# Side-chain swaps in a minibinder against a Trichoderma thioesterase domain-containing protein

Target, a thioesterase domain-containing protein from Trichoderma: MSKINNEDDIERVQDWLDKFGKDKGWVHSLIPAIKIVSTDSTLPHPSVTFSFTVQDEHTNGMGNLHGGAAATLLDFLTSTALSLVSKPGFWQMMGVSRTLNTTYMRPIPAGMEVLIHGEILQVGKRLCALRGTVRRKSDGELLCICEHNKANVDPDPKL

Starting design, an 88-residue minibinder: MNLQQIKGRAEIVLAEVMAVIADYHMKMANSSSEENLDEIEEDYIEQVRGESGKMLDLYYAGKALRADDEATFQEISDIKFAFIIKTL

Predicted structure:
Amino acid sequence: MSKINNEDDIERVQDWLDKFGKDKGWVHSLIPAIKIVSTDSTLPHPSVTFSFTVQDEHTNGMGNLHGGAAATLLDFLTSTALSLVSKPGFWQMMGVSRTLNTTYMRPIPAGMEVLIHGEILQVGKRLCALRGTVRRKSDGELLCICEHNKANVDPDPKL
Amino acid sequence: MNLQQIKGRAEIVLAEVMAVIADYHMKMANSSSEENLDEIEEDYIEQVRGESGKMLDLYYAGKALRADDEATFQEISDIKFAFIIKTL
């Protein structure tokens, strides 16, 4: 089975998007504009890439993607990369965020299509380090980055 | 336990973790010490881990009985995902 765009990997990430879309939370309204572009379960840095088109309802007063909406996208979309390595006893509950540090480099106007890339930099028993980027799809310009560190909350196995 | 009883217990665990999250936010907002912030966060993580264990136990108990009522098992699975979304 290919490590790139593996059907099981795509299905696991899509199941996450479907669940986020059904949940009545802040993230719900972002989901219809998100599509999976690719997955890559190649170790050591598994990754997932999404496309997202900025919607008017998620913009600030200047017509650009609200910084809070961008942080929300990066929070849960980088977390979906964990689904490429999770299994019973290993990050099955997706952890809790310890830090989410977002750097906004350029405005992202309504109607712009972006690529959001979530990557596992390191994943251990207790902690993981994720990286997120947002790039303009048309030319690859880097618009936003994040560093996202999580703590595992699965119960300890015996031994 | 049957699947409806398992579902009811999973709903309680979801409510419990929401209370853990609310308590964490209150303690963080009221803390005046950086030393207390680390302790509050460590306690939070440990409490979520405890609730996660309960949720996973219920999920696997439900999975073992899914043939009895697939729809109720799917509801249990949805509660587990709701838990994860709240803690993500």

The binder's helix 2 lies along the target's Gln92, Met93 and the stretch from Ala151 to Pro155. Helix 3 meets target Trp16, Lys19, Phe20 and Met93, and the binder's last residue, Leu88, reaches target Phe76, Ser79 and Ser97.

All structures and outcomes here are computed, not measured in an assay. Each trial is built on and compared with the template, the best design up to that point.

## Trial 1: Thr87Asp

The predicted interaction with the target suffers in the Thr87Asp variant. Thr87, in helix 3, only grazes the target's Gly95 to Ser97, and aspartate makes no stable contact. The binder's neighbouring Leu88 loses its hydrogen bonds to target Ser97 and its packing on Ser79, suggesting that an unpartnered charge unsettles the chain's end.

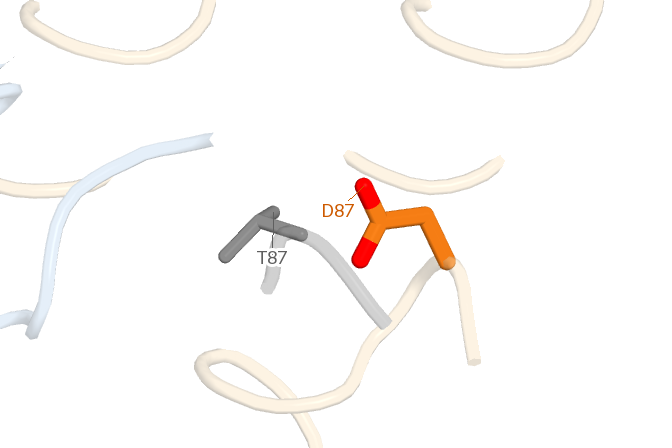
Thr87Asp, with the old binder laid onto the new pose, the old side chain gray and the new one orange; target residues, blue in close-ups, are too distant to be drawn. Only one of the repeated predictions is pictured each time, with dashes for its possible hydrogen bonds; the discussion ignores those that don't recur across predictions.

## Trial 2: Leu88Met

The Leu88Met swap is predicted to be neutral for affinity. Methionine keeps leucine's packing on target Phe20 and Phe76, but loses Ser79, the hydrogen bond to Lys150 and part of the bonding to Ser97. Either hydrophobic side chain appears to suit these aromatic rings.

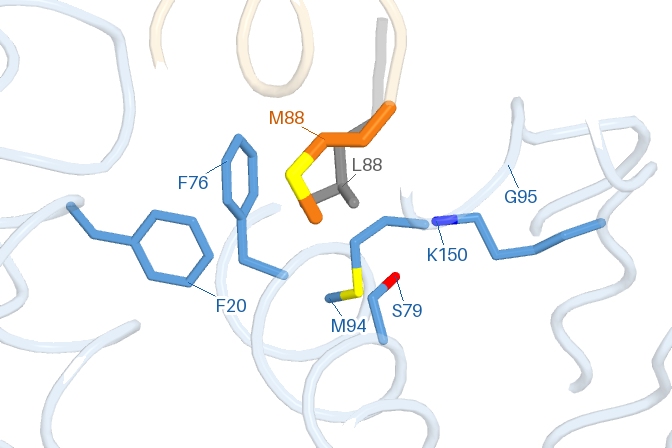
Leu88Met with target Phe20, Phe76, Ser79, Met94, Gly95 and Lys150.

## Trial 3: Phe81Pro

The model suggests that Phe81Pro leaves affinity far lower than before. Phe81 packs on target Trp16 and Lys19, whereas proline reaches only Lys19. Lacking a backbone amide hydrogen, proline probably distorts helix 3, which would explain why binder Leu88 also loses target Ser79 and Lys150.

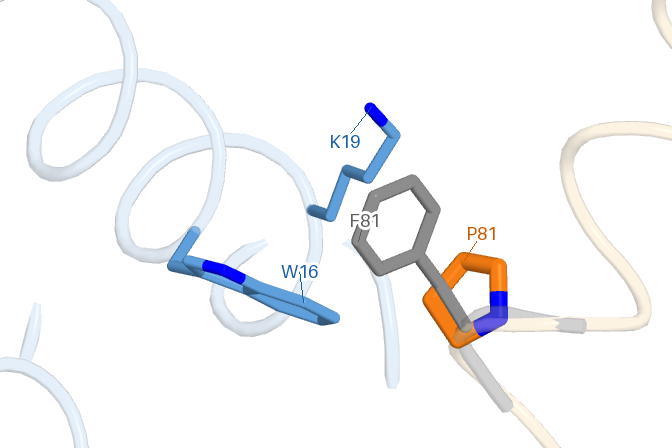
Phe81Pro with target Trp16 and Lys19.

## Trial 4: Lys80Leu

Set against the template, the Lys80Leu variant is superior in predicted binding. Both side chains pack on target Met93 from helix 3, so the likely gain is chemical: leucine covers a hydrophobic residue without bringing a charge. Elsewhere, binder Glu41 gains packing on target Arg98, while binder Met55 leaves Met93. This variant becomes the template.

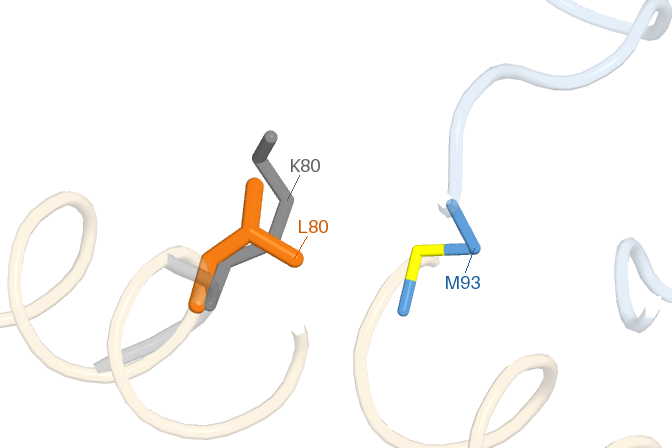
Lys80Leu with target Met93.

## Trial 5: Lys86Arg

The modelled interaction is essentially unaffected by Lys86Arg. Lys86, in helix 3, has no stable partner, while arginine forms a salt bridge with target Asp23. Binder Leu88 gains target Met94, and binder Glu41 loses its packing on Arg98. The bridge may be too exposed to water to add much.

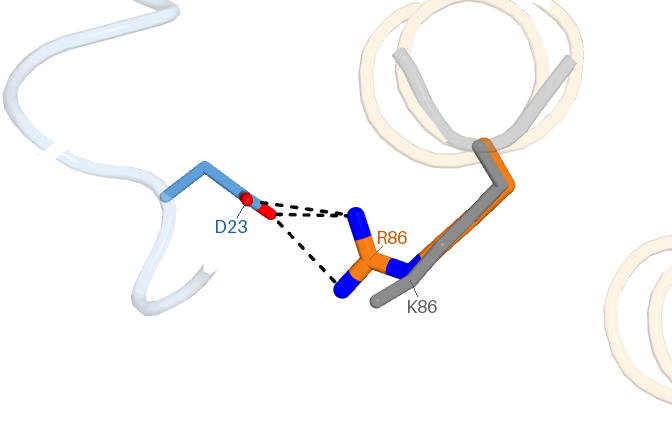
Lys86Arg with target Asp23.

## Trial 6: Ser52Glu + Leu88Met

Together, Ser52Glu + Leu88Met sharply reduce predicted affinity. The complex cannot be placed reliably, so its new contacts are unknown. In the template, Ser52 of helix 2 packs on target Met93 and hydrogen-bonds to the Val153 backbone. Since Leu88Met alone was neutral in the starting design, the likelier cause is a larger, charged glutamate in serine's space.

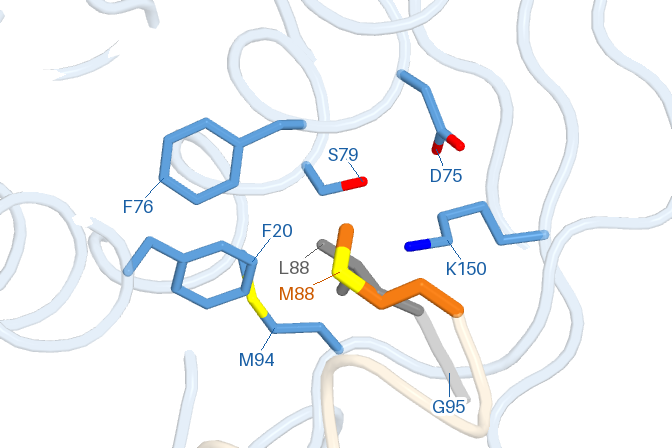
Leu88Met with target Phe20, Asp75, Phe76, Ser79, Met94, Gly95 and Lys150.

## Trial 7: Leu56Ile + Ile84Phe

According to the model, Leu56Ile + Ile84Phe leave affinity much lower. Ile56, in helix 2, keeps target Met93 and Pro155 but loses Gln92. Phe84, in helix 3, keeps target Trp16 and Met93 but loses Met94, and binder Leu88 loses its bond to Lys150. Both swaps remain hydrophobic, pointing to a problem of shape, though their effects cannot be separated.

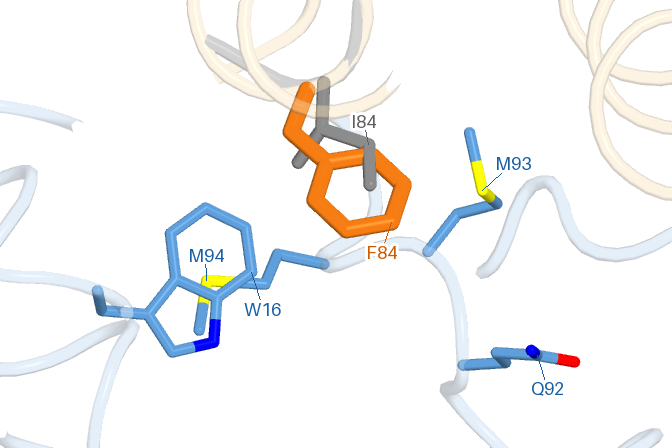
Ile84Phe with target Trp16, Gln92, Met93 and Met94.

## Trial 8: Arg49Met + Leu80Phe

Compared with the template, the Arg49Met + Leu80Phe variant shows inferior computed binding. Arg49, in helix 2, hydrogen-bonds to the backbone of target Asn152 and Asp154. Methionine cannot do so and retains only packing on Val153 and Pro155, although it removes a like charge near target Arg126. Phe80 still packs on target Met93, and binder Leu88 gains Met94. The lost bonds are a plausible cause, but Phe80 may contribute.

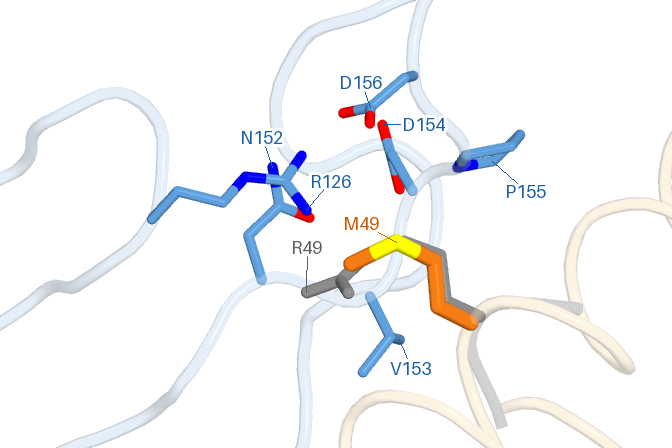
Arg49Met with target Arg126 and Asn152 through Asp156.

## Trial 9: Phe81Asp + Leu88Met

The predicted interaction benefits from Phe81Asp + Leu88Met. Asp81 gives up target Trp16 but adds a salt bridge to its packing on Lys19. Met88 keeps target Phe20, Phe76 and Ser79 and adds Trp16 and Met94, while losing the bond to Lys150 and part of the bonding to Ser97.

Leu88Met was neutral on an earlier template and Phe81Asp is untested alone, so neither can take sole credit. Methionine may be taking over the contact with Trp16 that phenylalanine vacates. Both swaps join Leu80 in the new template.

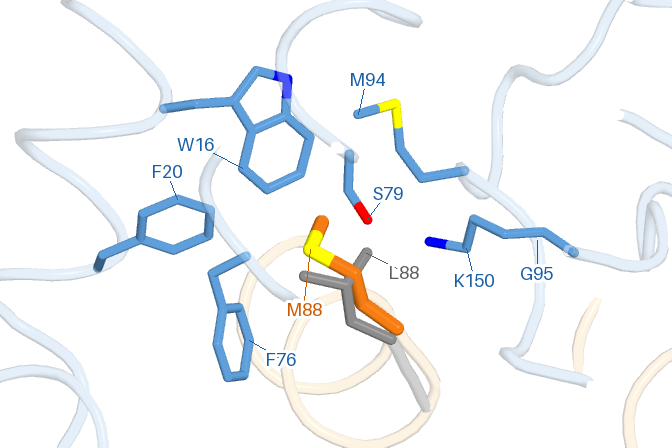
Leu88Met with target Trp16, Phe20, Phe76, Ser79, Met94, Gly95 and Lys150.

## Trial 10: Gly53Leu + Met88His

The Gly53Leu + Met88His pair reduces expected affinity. Leu53, in helix 2, packs on target Pro155, which glycine only brushes. His88 adds backbone bonding to target Ser97 but packs on Phe20 alone, and binder Ile85 loses Lys19. Polar histidine probably suits this hydrophobic pocket poorly, although Leu53 may share responsibility.

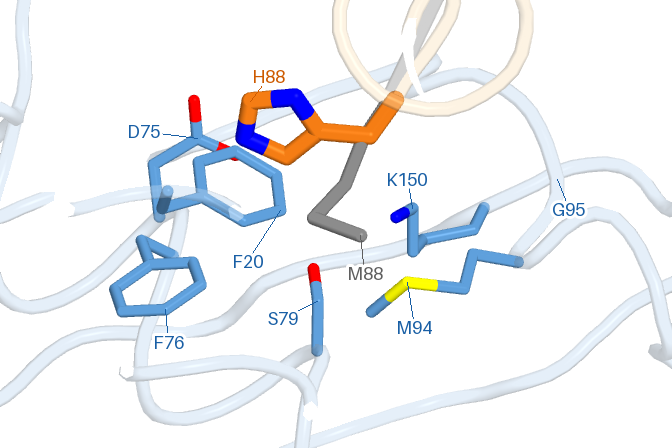
Met88His with target Phe20, Asp75, Phe76, Ser79, Met94, Gly95 and Lys150.

## Trial 11: Arg49His

The model suggests that Arg49His leaves affinity lower than before. Histidine retains packing on target Val153 and Pro155 and the bond to the Asp154 backbone, but loses the Asn152 bond and packing on Asp154. Binder Glu41 and Met88 also lose packing on target Arg98 and Phe76, respectively. As with methionine, arginine's combination of reach and hydrogen-bond donors seems hard to replace.

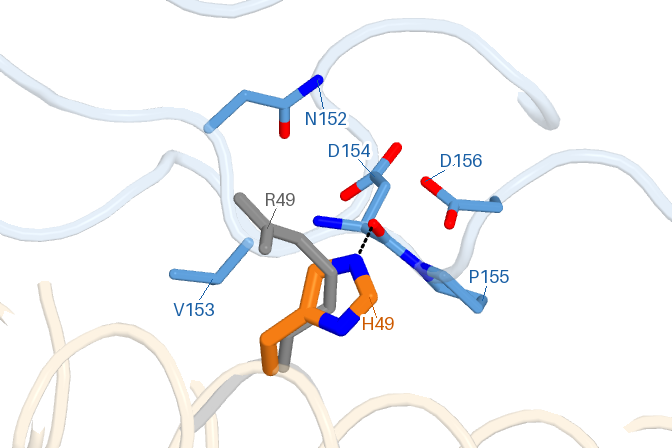
Arg49His with target Asn152 through Asp156.

## Trial 12: Leu56Met + Ile85Leu

Against the template, predicted binding of the Leu56Met + Ile85Leu variant is inferior. Met56 loses target Gln92, as Ile56 did. Leu85, in helix 3, keeps target Phe20 and Asp23 but loses Lys19. Binder Arg49 stops packing on Asp154 and Pro155, and binder Leu80 on Met93, so one or both swaps may shift how the helices sit.

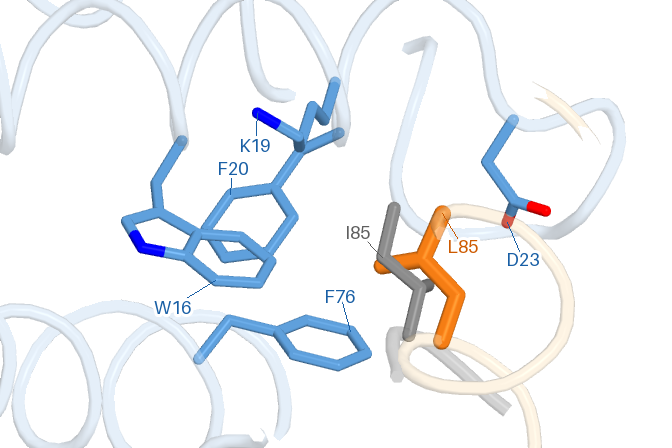
Ile85Leu with target Trp16, Lys19, Phe20, Asp23 and Phe76.

## Trial 13: Lys86Arg

On the current template, the computed interaction is about the same with Lys86Arg. Arginine again bridges to target Asp23 where lysine has no stable contact. With no other contacts changing, this supports the inference that the bridge adds little.

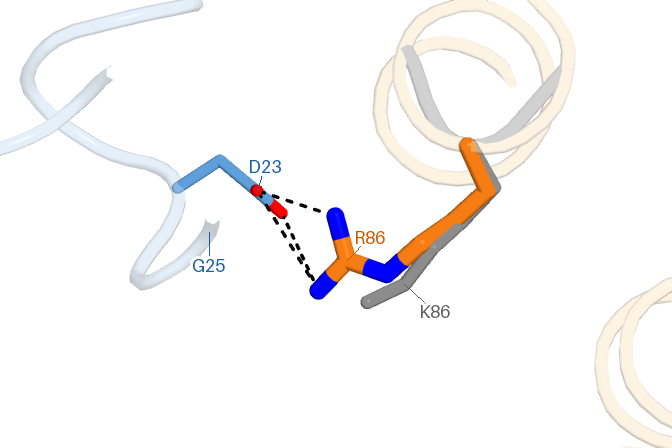
Lys86Arg with target Asp23 and Gly25.

## Trial 14: Asp81Asn

The Asp81Asn swap is roughly neutral for predicted affinity. Asparagine packs on target Lys19 without the salt bridge, while binder Asp78 gains a bridge to target Lys22. The charge at position 81 thus seems dispensable, perhaps because the new pairing compensates.

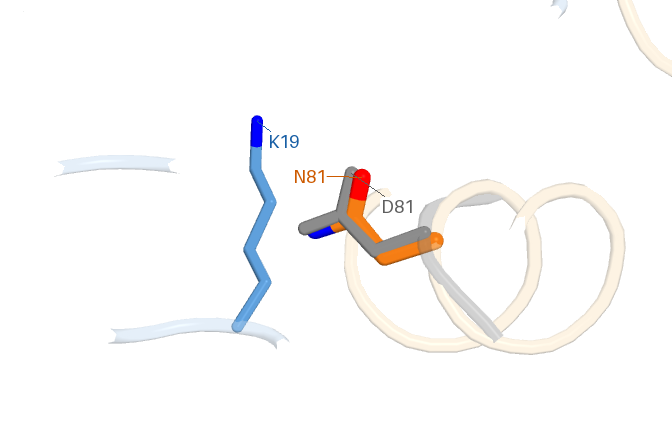
Asp81Asn with target Lys19.

## Trial 15: Ser52Val + Asp57Thr

In the model, Ser52Val + Asp57Thr leave affinity far below the template's. Val52 packs on target Met93, Val153 and Pro155 but cannot supply serine's hydrogen bond to the Val153 backbone. Thr57, also in helix 2, loses aspartate's marginal contact with target Lys158. Binder Met88 gains a bond to Lys150 and loses Phe76. The missing hydroxyl is the likelier cause, though it is not isolated.

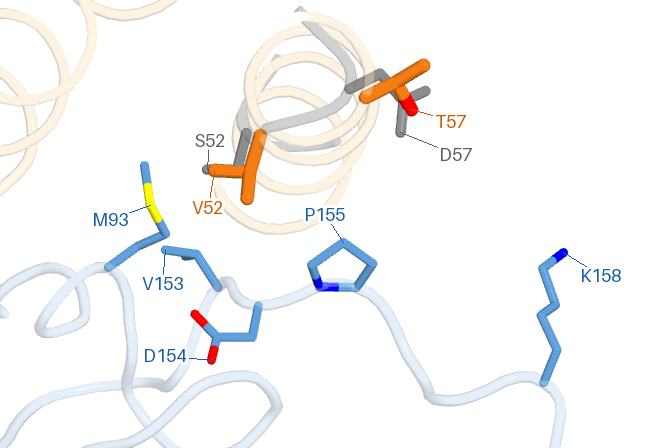
Ser52Val + Asp57Thr with target Met93, Val153, Asp154, Pro155 and Lys158.

## Trial 16: Ser52Ile + Tyr60Phe

Set beside the template, the Ser52Ile + Tyr60Phe variant is greatly inferior in predicted binding. Each swap removes a hydroxyl from helix 2: Ile52 keeps target Met93 but loses the Val153 bond, and Phe60 loses tyrosine's bond to Gln92. Binder Arg49 and Leu56 also lose packing, suggesting that the helix is displaced. Either swap could be responsible, but every variant with a larger residue at 52 fares far worse.

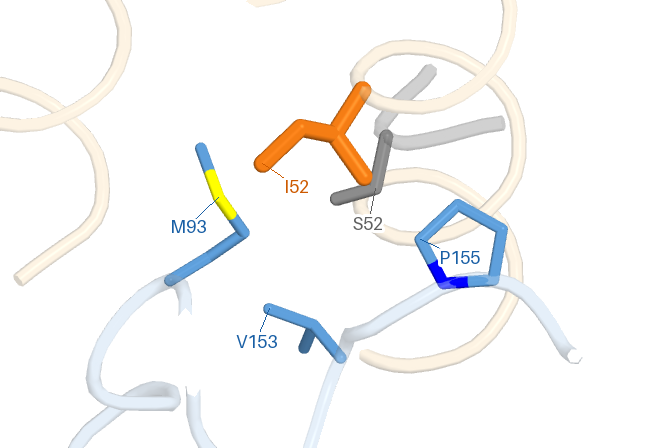
Ser52Ile with target Met93, Val153 and Pro155.

## The final design

The best design, from trial 9, carries Lys80Leu + Phe81Asp + Leu88Met. Its interface is confidently modelled, and it is predicted to bind better than the starting design.

Final sequence: MNLQQIKGRAEIVLAEVMAVIADYHMKMANSSSEENLDEIEEDYIEQVRGESGKMLDLYYAGKALRADDEATFQEISDILDAFIIKTM

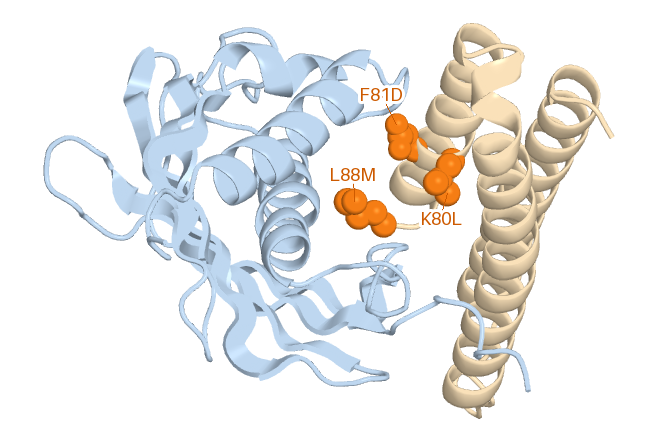
The whole final complex, with the target pale blue, the binder pale orange and the side chains that differ from the start as orange spheres.

## What the predictions favor

On helix 2, the predictions favor long Arg49 and small Ser52, both hydrogen-bonded to the target backbone between Asn152 and Asp154. They also favor keeping Leu56 and Tyr60 against target Gln92, though the evidence for positions 52, 56 and 60 comes from paired swaps. Binder Glu41, Tyr44, Ile45, Val48 and Phe83 also contact the target but are untested.

On helix 3, leucine is preferred to lysine at 80, beside target Met93, and paired swaps support keeping Ile84 and Ile85. With Met88 present, either aspartate or asparagine suits position 81, facing target Lys19. Position 88 favors methionine or leucine against target Phe20 and Phe76.

The predictions argue against proline at 81, aspartate at 87 and histidine at 49, and less directly against larger side chains at 52 and histidine at 88. An extra salt bridge from position 86 brings no clear gain, so hydrophobic fit and hydrogen bonds to the target backbone appear to matter more.